Antibody variants against a bacterial response regulator

The target is a response regulator from Pseudomonadota, or possibly a single domain of one.

Target sequence: MQIGVDCNLAVGNWRIFVLDTDEIGRMAVQFMLHDEYETHEIASLQAAVAKAQDWPPDLIILGEALLDDGRLTVEMVSEQFPNARLMLVVGEARSALSQPVISKGFVFLHKPLRLEDVRAKVAAVLQN

The binder is an antibody Fv, with starting sequences: VH: EVQLVQSGAEVKKPGSSVKVSCKASGGTFSYLAISWVRQAPGQGLEWMGGIYLLLDTVNYAQKFQGRVTITADESTSTAYMELSSLRSEDTAVYYCARQLGYPGPFASWGQGTLVTVSS VL: NFMLTQPHSVSESPGKTVTISCTRSSGSDRRMDVYWYQQRPGSAPTTVIYRNDERASGVPDRFSGSIDSSSNSASLTISGLKTEDEADYYCQSYDNSFKSYVFGGGTKLTVL

Folding the sequences together gives this model.
Amino acid sequence: MQIGVDCNLAVGNWRIFVLDTDEIGRMAVQFMLHDEYETHEIASLQAAVAKAQDWPPDLIILGEALLDDGRLTVEMVSEQFPNARLMLVVGEARSALSQPVISKGFVFLHKPLRLEDVRAKVAAVLQN
Amino acid sequence: EVQLVQSGAEVKKPGSSVKVSCKASGGTFSYLAISWVRQAPGQGLEWMGGIYLLLDTVNYAQKFQGRVTITADESTSTAYMELSSLRSEDTAVYYCARQLGYPGPFASWGQGTLVTVSS
Amino acid sequence: NFMLTQPHSVSESPGKTVTISCTRSSGSDRRMDVYWYQQRPGSAPTTVIYRNDERASGVPDRFSGSIDSSSNSASLTISGLKTEDEADYYCQSYDNSFKSYVFGGGTKLTVL
């Protein structure tokens, strides 16, 4: 797959950023989605924001590892991409425990990730 | 909740420069994007340029390229807009606005700074 | 940059519905994202629509936005019109070719 091949600039081709510092999780999600969507895996917020200036995303799939240093909240990340919808990938510990960031009505992908579930939730988020 | 407070009104002579400040409170300043918008008397809104602090990048409207300089000082949480070679048609209210992302909507607006250019 | 065209003024009676259009002059290959702002006389603008159809916090649900991609246009619809809605309304969109924002010319809404 050639990076930056956006030869079809059609309005209906959804653009997804998989934003996560965890390389394995990031690649897994990208792999699950790349054949149906224009999907880019991105390791840092700075890189994602820079790309969005030229190539705005329709959806951000945010891995919880990005939030682990305590300097960023989901709301802070969401505010950088106001034209995109947001999904959060969470492990059982965060989804089972009270977390201050989880109460805002965000759509979640719960680990362990399953291909059919990820694809179904992404399709549902983009249709709305 | 980001709040923006601008410097006070200024009266300037043609050919001079003006530098308007915009102090942000709330939020984390290094994650903000700040735009500058002007409005001449009886006219609409006109985007001048913006700074995206997370990327340390500045973009200017083509009309103002070369006359406007937008900067920020993180230590004081303050953004600045300087417009040079002032003319009478630069008389306007100048607003700063905090935008959500770049691109994104403007979420908070400063109160405006009237700059009057007259001889 | 492309241009955004709005009607200069619109008027309607209290309780009725008004629609303010915003038309982009030349097509981008991207889905149109449009933001809407309200400005009362003597005041700074305030945000009404964050994008397309999403209202800002505290904005009444009688304000709604929509996009018609086939005509490169957006609309702000205000139902149940109140005298307090009398203001200037601006649409705005981002031009990623120039990394810049474009405002429409503004629409003066009069509530008679």
């Amino acid at each position: 797959m050639q990076i930056g091949v956006d030869c079809n600039l059609a309005v209906g081709n959804w653009r997804i950023f998989v934003l996560d510092t965890d390389e394995i999780g990031r690649m897994a999600v990208q792999f699950m989605l790349h054949d149906e969507y224009e999907t880019h895996e991105i390791a840092s917020l700075q890189a994602a924001v820079a790309k969005a200036q030229d190539w705005p995303p329709d959806l951000i799939i945010l891995g919880e590892a990005l939030l682990d240093d305590g300097r960023l909240t989901v709301e802070m990340v969401s505010e950088q991409f106001p034209n995109a919808r947001l999904m959060l990938v969470v492990g059982e510990a965060r989804s089972a425990l009270s977390q201050p960031v989880i109460s805002k009505g965000f759509v979640f992908l719960h680990k362990p990730l399953r291909l059919e579930d990820v694809r179904a939730k992404v399709a549902a988020v983009l249709q709305n | 909740e980001v709040q923006l407070v601008q410097s006070g009104a200024e009266v300037k002579k043609p050919g001079s420069s003006v530098k308007v400040s915009c102090k942000a409170s709330g939020g984390t300043f290094s994650y903000l994007a700040i735009s500058w918008v002007r409005q001449a008397p009886g006219q609409g809104l006109e985007w001048m340029g913006g700074i995206y602090l997370l990327l340390d990048t500045v973009n200017y409207a083509q009309k103002f390229q070369g006359r406007v300089t937008i900067t920020a000082d993180e230590s004081t949480s303050t953004a600045y807009m300087e417009l040079s070679s002032l003319r009478s048609e630069d008389t306007a209210v100048y607003y700063c606005a905090r935008q959500l992302g770049y691109p994104g909507p403007f979420a908070s607006w400063g109160q405006g700074t009237l700059v009057t250019v007259s001889s | 940059n492309f241009m955004l065209t709005q009607p200069h003024s619109v008027s309607e009676s209290p309780g009725k519905t008004v629609t303010i259009s915003c038309t982009r002059s030349s097509g981008s290959d991207r889905r149109m994202d449009v933001y809407w702002y309200q400005q009362r006389p003597g005041s700074a603008p305030t945000t009404v629509i964050y994008r397309n159809d999403e209202r800002a916090s505290g904005v009444p649900d009688r304000f709604s936005g929509s996009i018609d991609s086939s005509s490169n246009s957006a609309s702000l619809t205000i139902s149940g019109l109140k005298t307090e809605d009398e203001a200037d309304y601006y649409c705005q969109s981002y031009d990623n070719s120039f990394k810049s924002y474009v405002f429409g010319g503004g629409t003066k809404l009069t509530v008679l």

The site spans two helical stretches of the target, one including Leu45, Val49, Gln53 and Asp54, the other Met76, Glu79 and Gln80. Loop residues such as Asp58, Pro82 and Asn83 also contribute, as does the strand residue Arg15. Numbering is sequential along each chain. Binder residues are marked VH or VL, and unmarked residues belong to the target.

All structures and binding outcomes here are computer predictions, not measurements. Each variant is made from the working design, the best so far, and compared with it.

Problem. What happens when VH Tyr102, in CDR-H3, changes to Val?

Solution. The variant scores about level with the starting design and is not kept. The tyrosine only grazes Gln53 and Gln80, whereas valine packs against Gln53. Contacts appear at Asp54 and Pro56 while VH Leu100 leaves Glu79, with no clear net benefit.

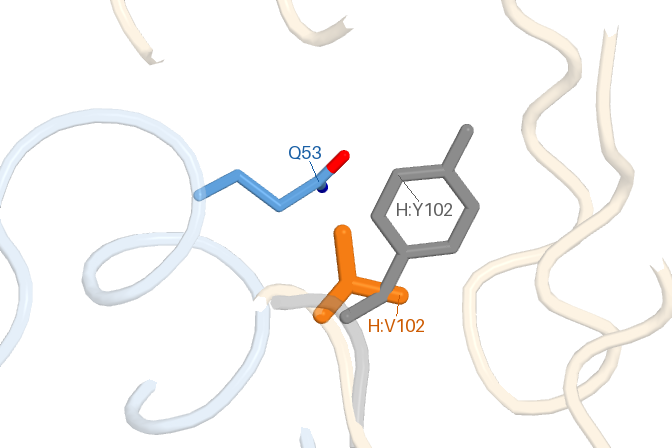
VH Tyr102 to Val beside Gln53, with the old side chain gray, the new one orange and the target blue. The close-ups each come from a single predicted structure, whose polar contacts are dashed; only those that persist from model to model count as bonds in the text.

Problem. How does VH Arg98 to Tyr, at the base of CDR-H3, fare?

Solution. It is expected to be a weaker binder, so arginine stays. Arginine forms a salt bridge with Glu79, and the uncharged tyrosine finds no lasting partner. Packing on Leu45 and Leu72 is also lost, suggesting that the charge pair helps position the other loops.

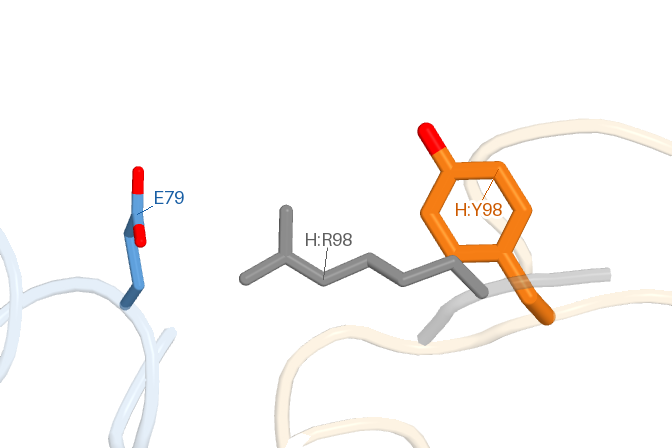
VH Arg98 to Tyr, with Glu79.

Problem. What comes of pairing VH Tyr52 to Gln, in CDR-H2, with VH Gly101 to Ser, in CDR-H3?

Solution. The pair scores far below the working design. The tyrosine rests on Val49 and hydrogen bonds to Gln80, while the glycine backbone bonds to that of Glu79. The variant cannot be placed reliably on the target, and either change could be responsible.

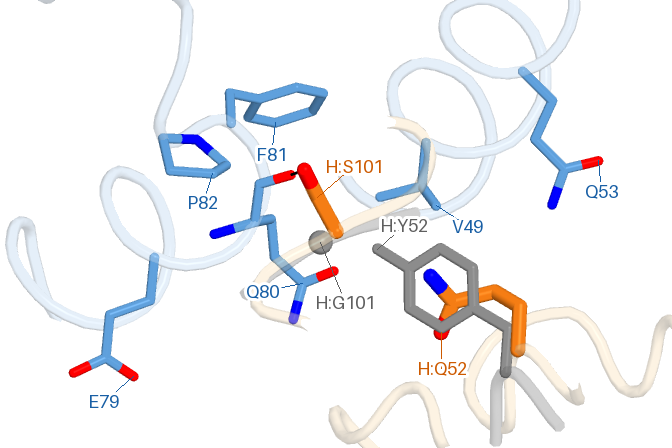
VH Tyr52 to Gln and VH Gly101 to Ser, with Val49, Glu79 and Gln80.

Problem. Suppose CDR-H3 takes both VH Gly104 to Glu and VH Pro105 to Ala. What follows?

Solution. This variant underperforms badly in silico. Originally the glycine just brushes Pro82 and the proline packs against it, but afterwards the binding arrangement is uncertain. Glycine and proline both shape a backbone in unusual ways, so the loop's conformation may be disturbed.

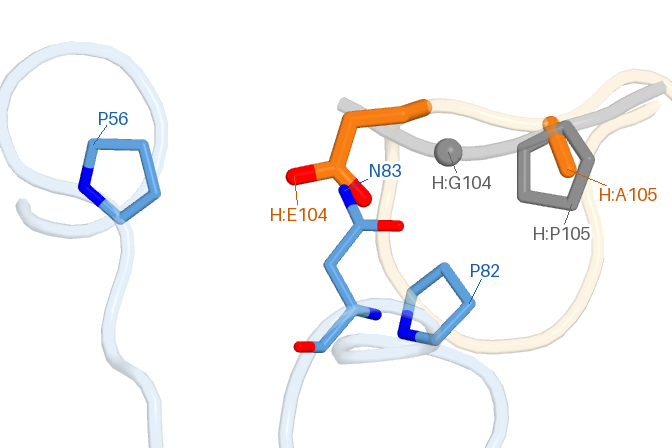
VH Gly104 to Glu and VH Pro105 to Ala, overlaid on the working design's pose near Pro56, Pro82 and Asn83.

Problem. Where does VH Leu55 to Ile, in CDR-H2, combined with VL Tyr35 to Phe, in CDR-L1, rank?

Solution. It scores below the working design and is dropped. Isoleucine keeps leucine's contacts with Val49, Ala50 and Gln53 and adds Gln46. Phenylalanine lies against Asn83 but lacks the hydroxyl that hydrogen bonds to it. That missing bond is a plausible cause, though neither change is tested alone and packing elsewhere also shifts.

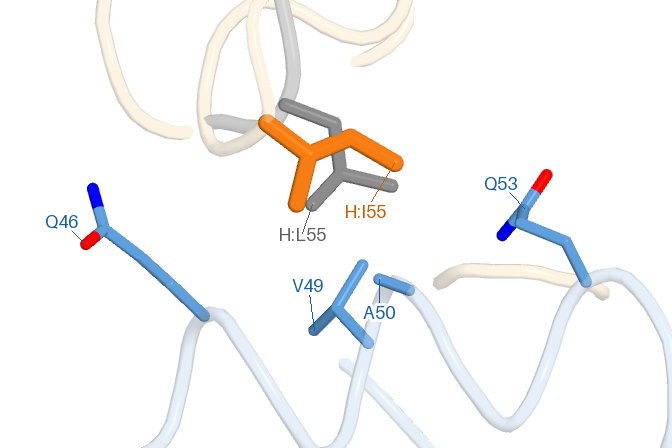
VH Leu55 to Ile among Gln46, Val49, Ala50 and Gln53.

Problem. What does VH Gly101 to Asn, in CDR-H3, do on its own?

Solution. A much weaker binder is predicted, with no dependable model of the complex. Glycine's backbone hydrogen bond to Glu79 requires the two main chains to come close. A side chain probably obstructs that approach or disfavors the turn it needs, which could also explain the earlier serine variant.

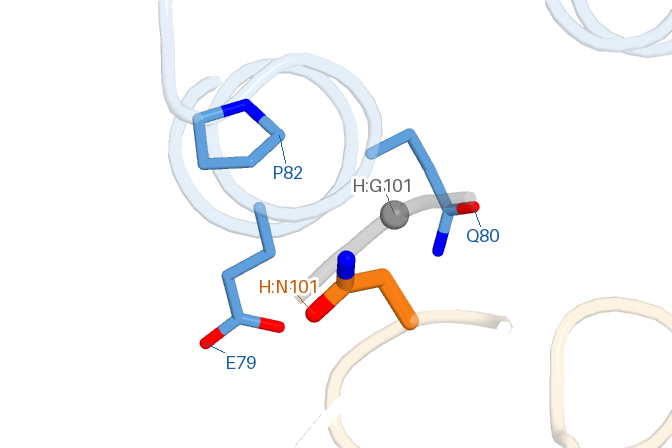
VH Gly101 to Asn near Glu79, Gln80 and Pro82.

Problem. How do VH Tyr52 to Phe, in CDR-H2, and VH Gly104 to Asp, in CDR-H3, perform together?

Solution. They fall far below the working design in silico. Phenylalanine cannot supply tyrosine's hydrogen bond to Gln80, and aspartate adds bulk and charge next to Pro82. With no trustworthy structure for the variant, both remain possible explanations.

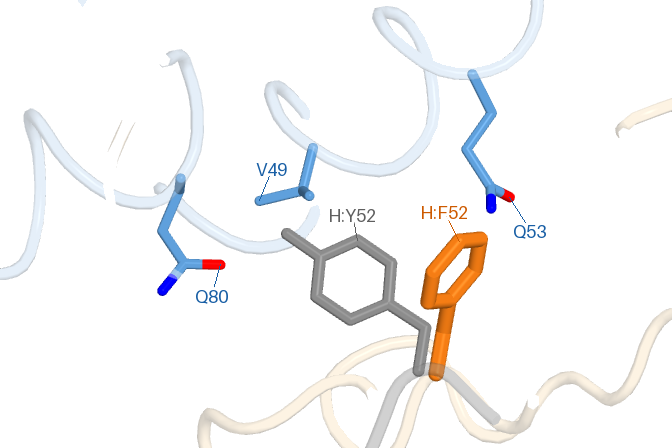
VH Tyr52 to Phe, overlaid on the working design's pose with Val49, Gln53 and Gln80.

Problem. What is the effect of reversing a charge in CDR-L1, VL Arg30 to Asp?

Solution. Predicted binding is essentially unchanged, and arginine stays. It lies against Arg15, which offers packing but brings positive charges together. Aspartate makes no steady contact, so the lost packing and the relieved repulsion may cancel.

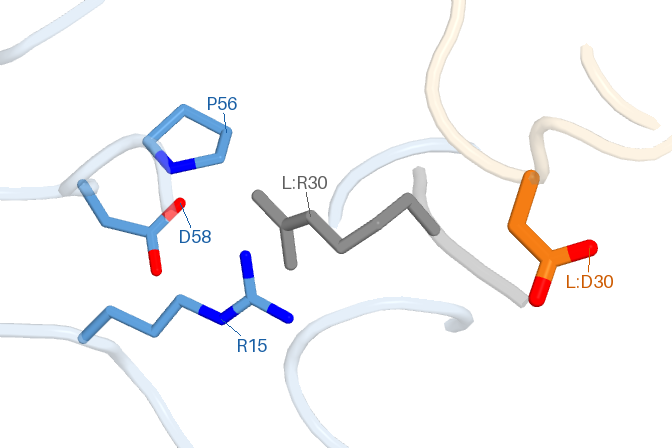
VL Arg30 to Asp, with Arg15, Pro56 and Asp58.

Problem. What about VH Gly104 to Trp, alone in CDR-H3?

Solution. It is expected to be a far weaker binder, and its placement is unresolved. Glycine scarcely touches Pro82, so its value probably lies in its small size or backbone freedom. That reading also fits the variants carrying glutamate or aspartate here. A residue can matter while making almost no contact.

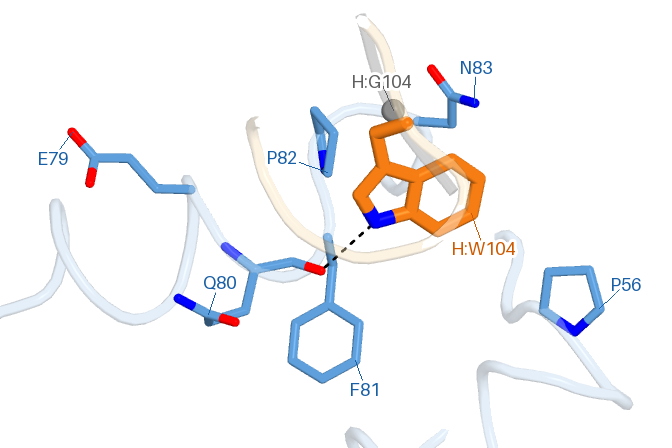
VH Gly104 to Trp, with Pro56 and the stretch from Glu79 to Asn83.

Problem. What results from VH Tyr31 to Arg, in CDR-H1, plus VH Gly101 to Leu, in CDR-H3?

Solution. The variant scores far below the working design and yields no convincing complex. The tyrosine covers Leu45, Leu72 and Met76, a hydrophobic patch that should suit arginine poorly, and its backbone bonds to Gln80. Yet replacing the glycine beside Glu79 might account for the whole drop.

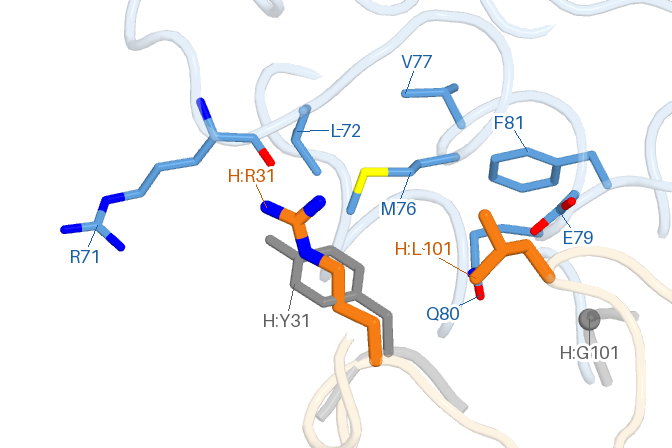
VH Tyr31 to Arg and VH Gly101 to Leu, overlaid on the working design's pose with Leu72, Met76, Glu79 and Gln80.

Problem. How does the design respond to VL Arg31 to Phe, in CDR-L1?

Solution. It scores about the same, and the change is set aside. Arginine's salt bridge to Asp58 disappears, and phenylalanine makes no lasting contact in its place. This charge pair seems to matter less than the one at Glu79.

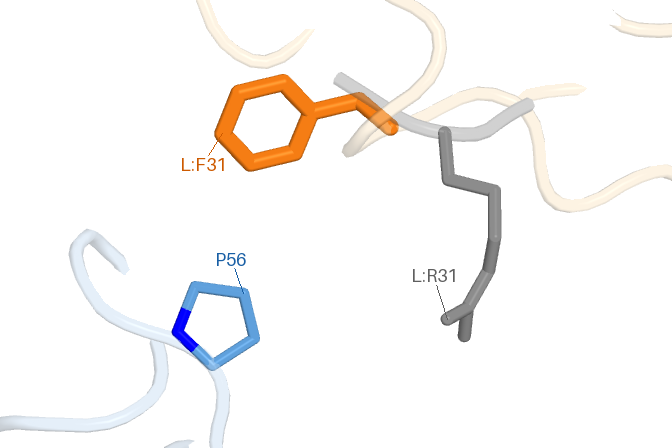
VL Arg31 to Phe near Pro56, with the working design overlaid on the variant's pose.

Problem. Take VL Asp29 to Ile, in CDR-L1, with VL Arg51 to Tyr, in CDR-L2. What is the prediction?

Solution. Binding is expected to be much weaker, and no reliable pose emerges. The aspartate has no steady target partner, while the arginine hydrogen bonds to the Pro82 backbone and leans on Asn83. Losing those contacts may be the cause, but an effect on the shape of CDR-L1 cannot be excluded.

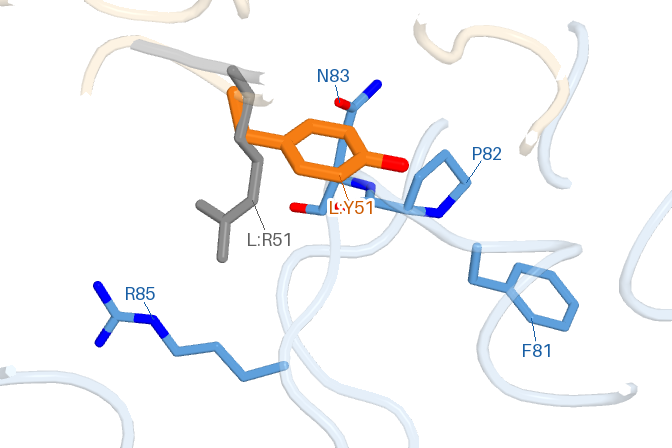
VL Arg51 to Tyr, overlaid on the working design's pose with Phe81, Pro82, Asn83 and Arg85.

Problem. What does VL Asp33 to Tyr, in CDR-L1, do?

Solution. This variant outperforms the working design in silico and takes its place. Aspartate hardly reaches Asn83, whereas tyrosine packs against it, probably because the ring offers more reach and a broader surface. Nearby, VL Arg31 gains a hydrogen bond to the Asn13 backbone and settles against Arg15 despite their like charges.

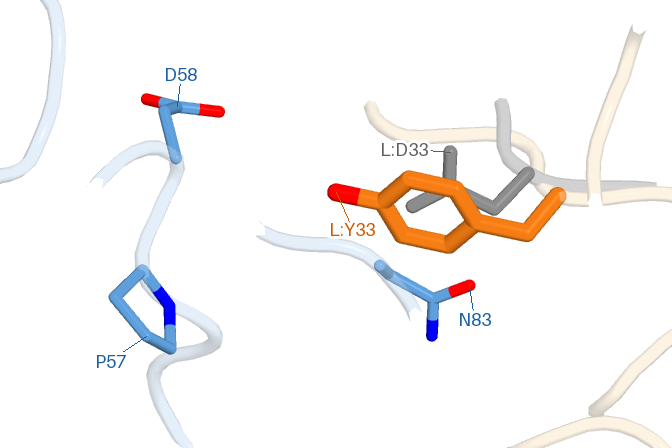
VL Asp33 to Tyr, with Pro57, Asp58 and Asn83.

Problem. With VL Tyr33 in place, how do VH Tyr102 to Val and VH Pro103 to Asp, both in CDR-H3, fare?

Solution. The pair scores above the working design, and both changes are carried forward. Where tyrosine only skims Gln53, valine packs on Val49, Ala52 and Gln53, and its backbone bonds to that of Gln80. Proline lightly touches Pro82 and Asn83, while aspartate sits against Asn83 and hydrogen bonds to it through both backbone and side chain. Elsewhere, packing grows at Gln46 and Gln53, and some contacts with Glu79, Pro82 and Asn13 are lost.

Valine alone makes little difference in the starting design. Removing proline frees a backbone NH and may let the loop seat differently, but aspartate is not tested alone, so the credit belongs to the pair in this setting.

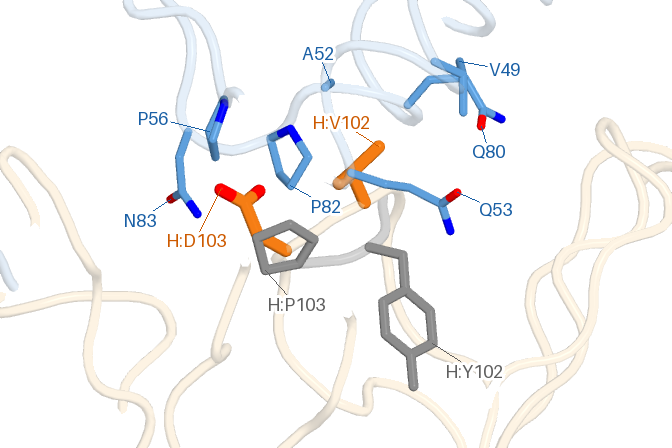
VH Tyr102 to Val and VH Pro103 to Asp, with Val49, Ala52, Gln53, Gln80 and Asn83.

Problem. What follows from VL Arg31 to Asn, in CDR-L1?

Solution. The variant roughly ties with the working design and is not adopted. Arginine here rests on Trp14 and pairs with Asp58. Asparagine holds neither contact and the pose shifts, again suggesting that this salt bridge is dispensable.

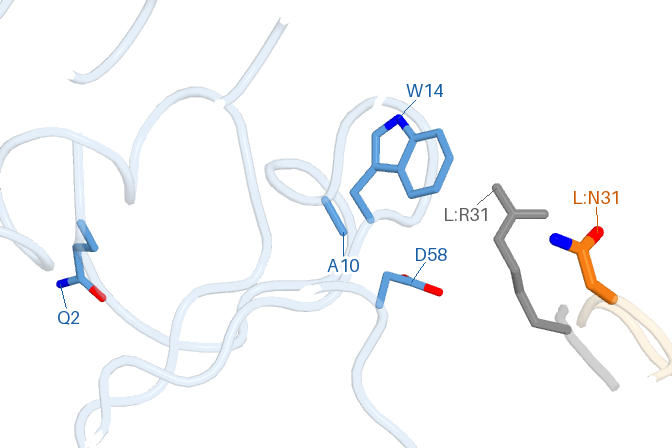
VL Arg31 to Asn, with Trp14 and Asp58.

Problem. Where does VH Gly104 to Lys, in CDR-H3, together with VL Arg51 to Val, in CDR-L2, stand?

Solution. It underperforms by a wide margin in silico, leaving the binding mode in doubt. Lysine puts a long chain where glycine just meets Pro82 and Asn83, and valine cannot reproduce arginine's hydrogen bond to the Pro82 backbone. Either could be costly.

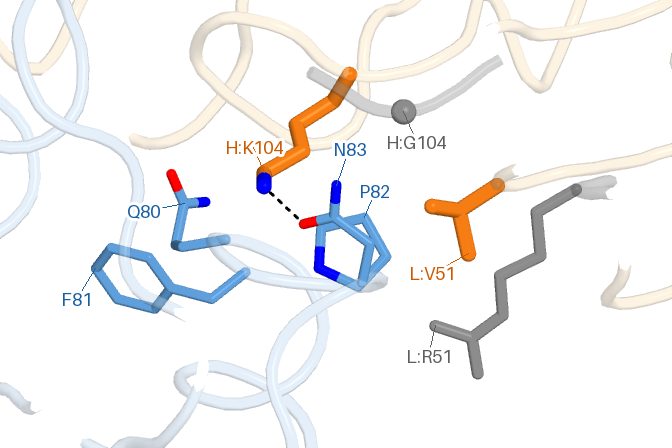
VH Gly104 to Lys and VL Arg51 to Val, with Gln80, Phe81, Pro82 and Asn83.

Problem. What happens with VH Arg98 to Asn, in CDR-H3, and VL Asp29 to Asn, in CDR-L1?

Solution. The variant scores far below the working design. The Glu79 salt bridge goes, as do the hydrogen bonds from VH Tyr31 to Gln80 and from VL Arg51 to Pro82. VL Asn29 gains a backbone hydrogen bond to Arg15, and contacts form at Pro56 and Asp58, without compensating. Since tyrosine at VH position 98 also scores lower, the missing arginine is the likelier cause.

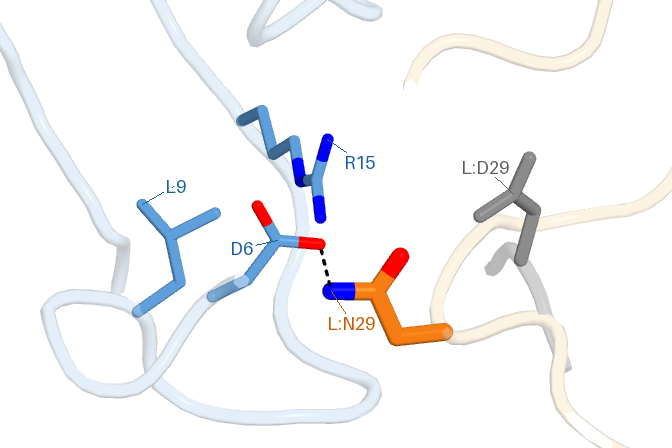
VL Asp29 to Asn, with Asp6, Leu9 and Arg15.

The best design overall carries VL Asp33 to Tyr, VH Tyr102 to Val and VH Pro103 to Asp. It is expected to be a much stronger binder than the start, and its interface is modelled with confidence.

Final sequences: VH: EVQLVQSGAEVKKPGSSVKVSCKASGGTFSYLAISWVRQAPGQGLEWMGGIYLLLDTVNYAQKFQGRVTITADESTSTAYMELSSLRSEDTAVYYCARQLGVDGPFASWGQGTLVTVSS VL: NFMLTQPHSVSESPGKTVTISCTRSSGSDRRMYVYWYQQRPGSAPTTVIYRNDERASGVPDRFSGSIDSSSNSASLTISGLKTEDEADYYCQSYDNSFKSYVFGGGTKLTVL

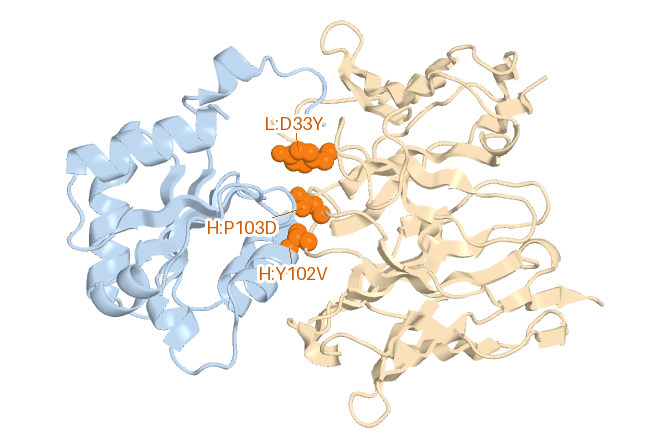
The final complex, with the target pale blue, the binder pale orange and the changed side chains as orange spheres.

What, then, does this target want? The predictions favor a CDR-H3 that runs close along Glu79 to Asn83, with positively charged VH Arg98 at Glu79 and compact, hydrophobic VH Val102 paired with hydrogen-bonding VH Asp103. They also favor an aromatic ring, VL Tyr33, against Asn83. The modelled interface further uses VH Tyr31, VH Leu54 and VH Leu55 to cover hydrophobic surface, and VH Tyr52, VL Tyr35 and VL Arg51 to hydrogen bond with Gln80, Asn83 and the Pro82 backbone, respectively, although no variant isolates their contributions.

VL positions 30 and 31 tolerate the replacements tried, without gain. Above all, the predictions argue against giving up the Glu79 salt bridge or adding side chains at VH Gly101 and VH Gly104.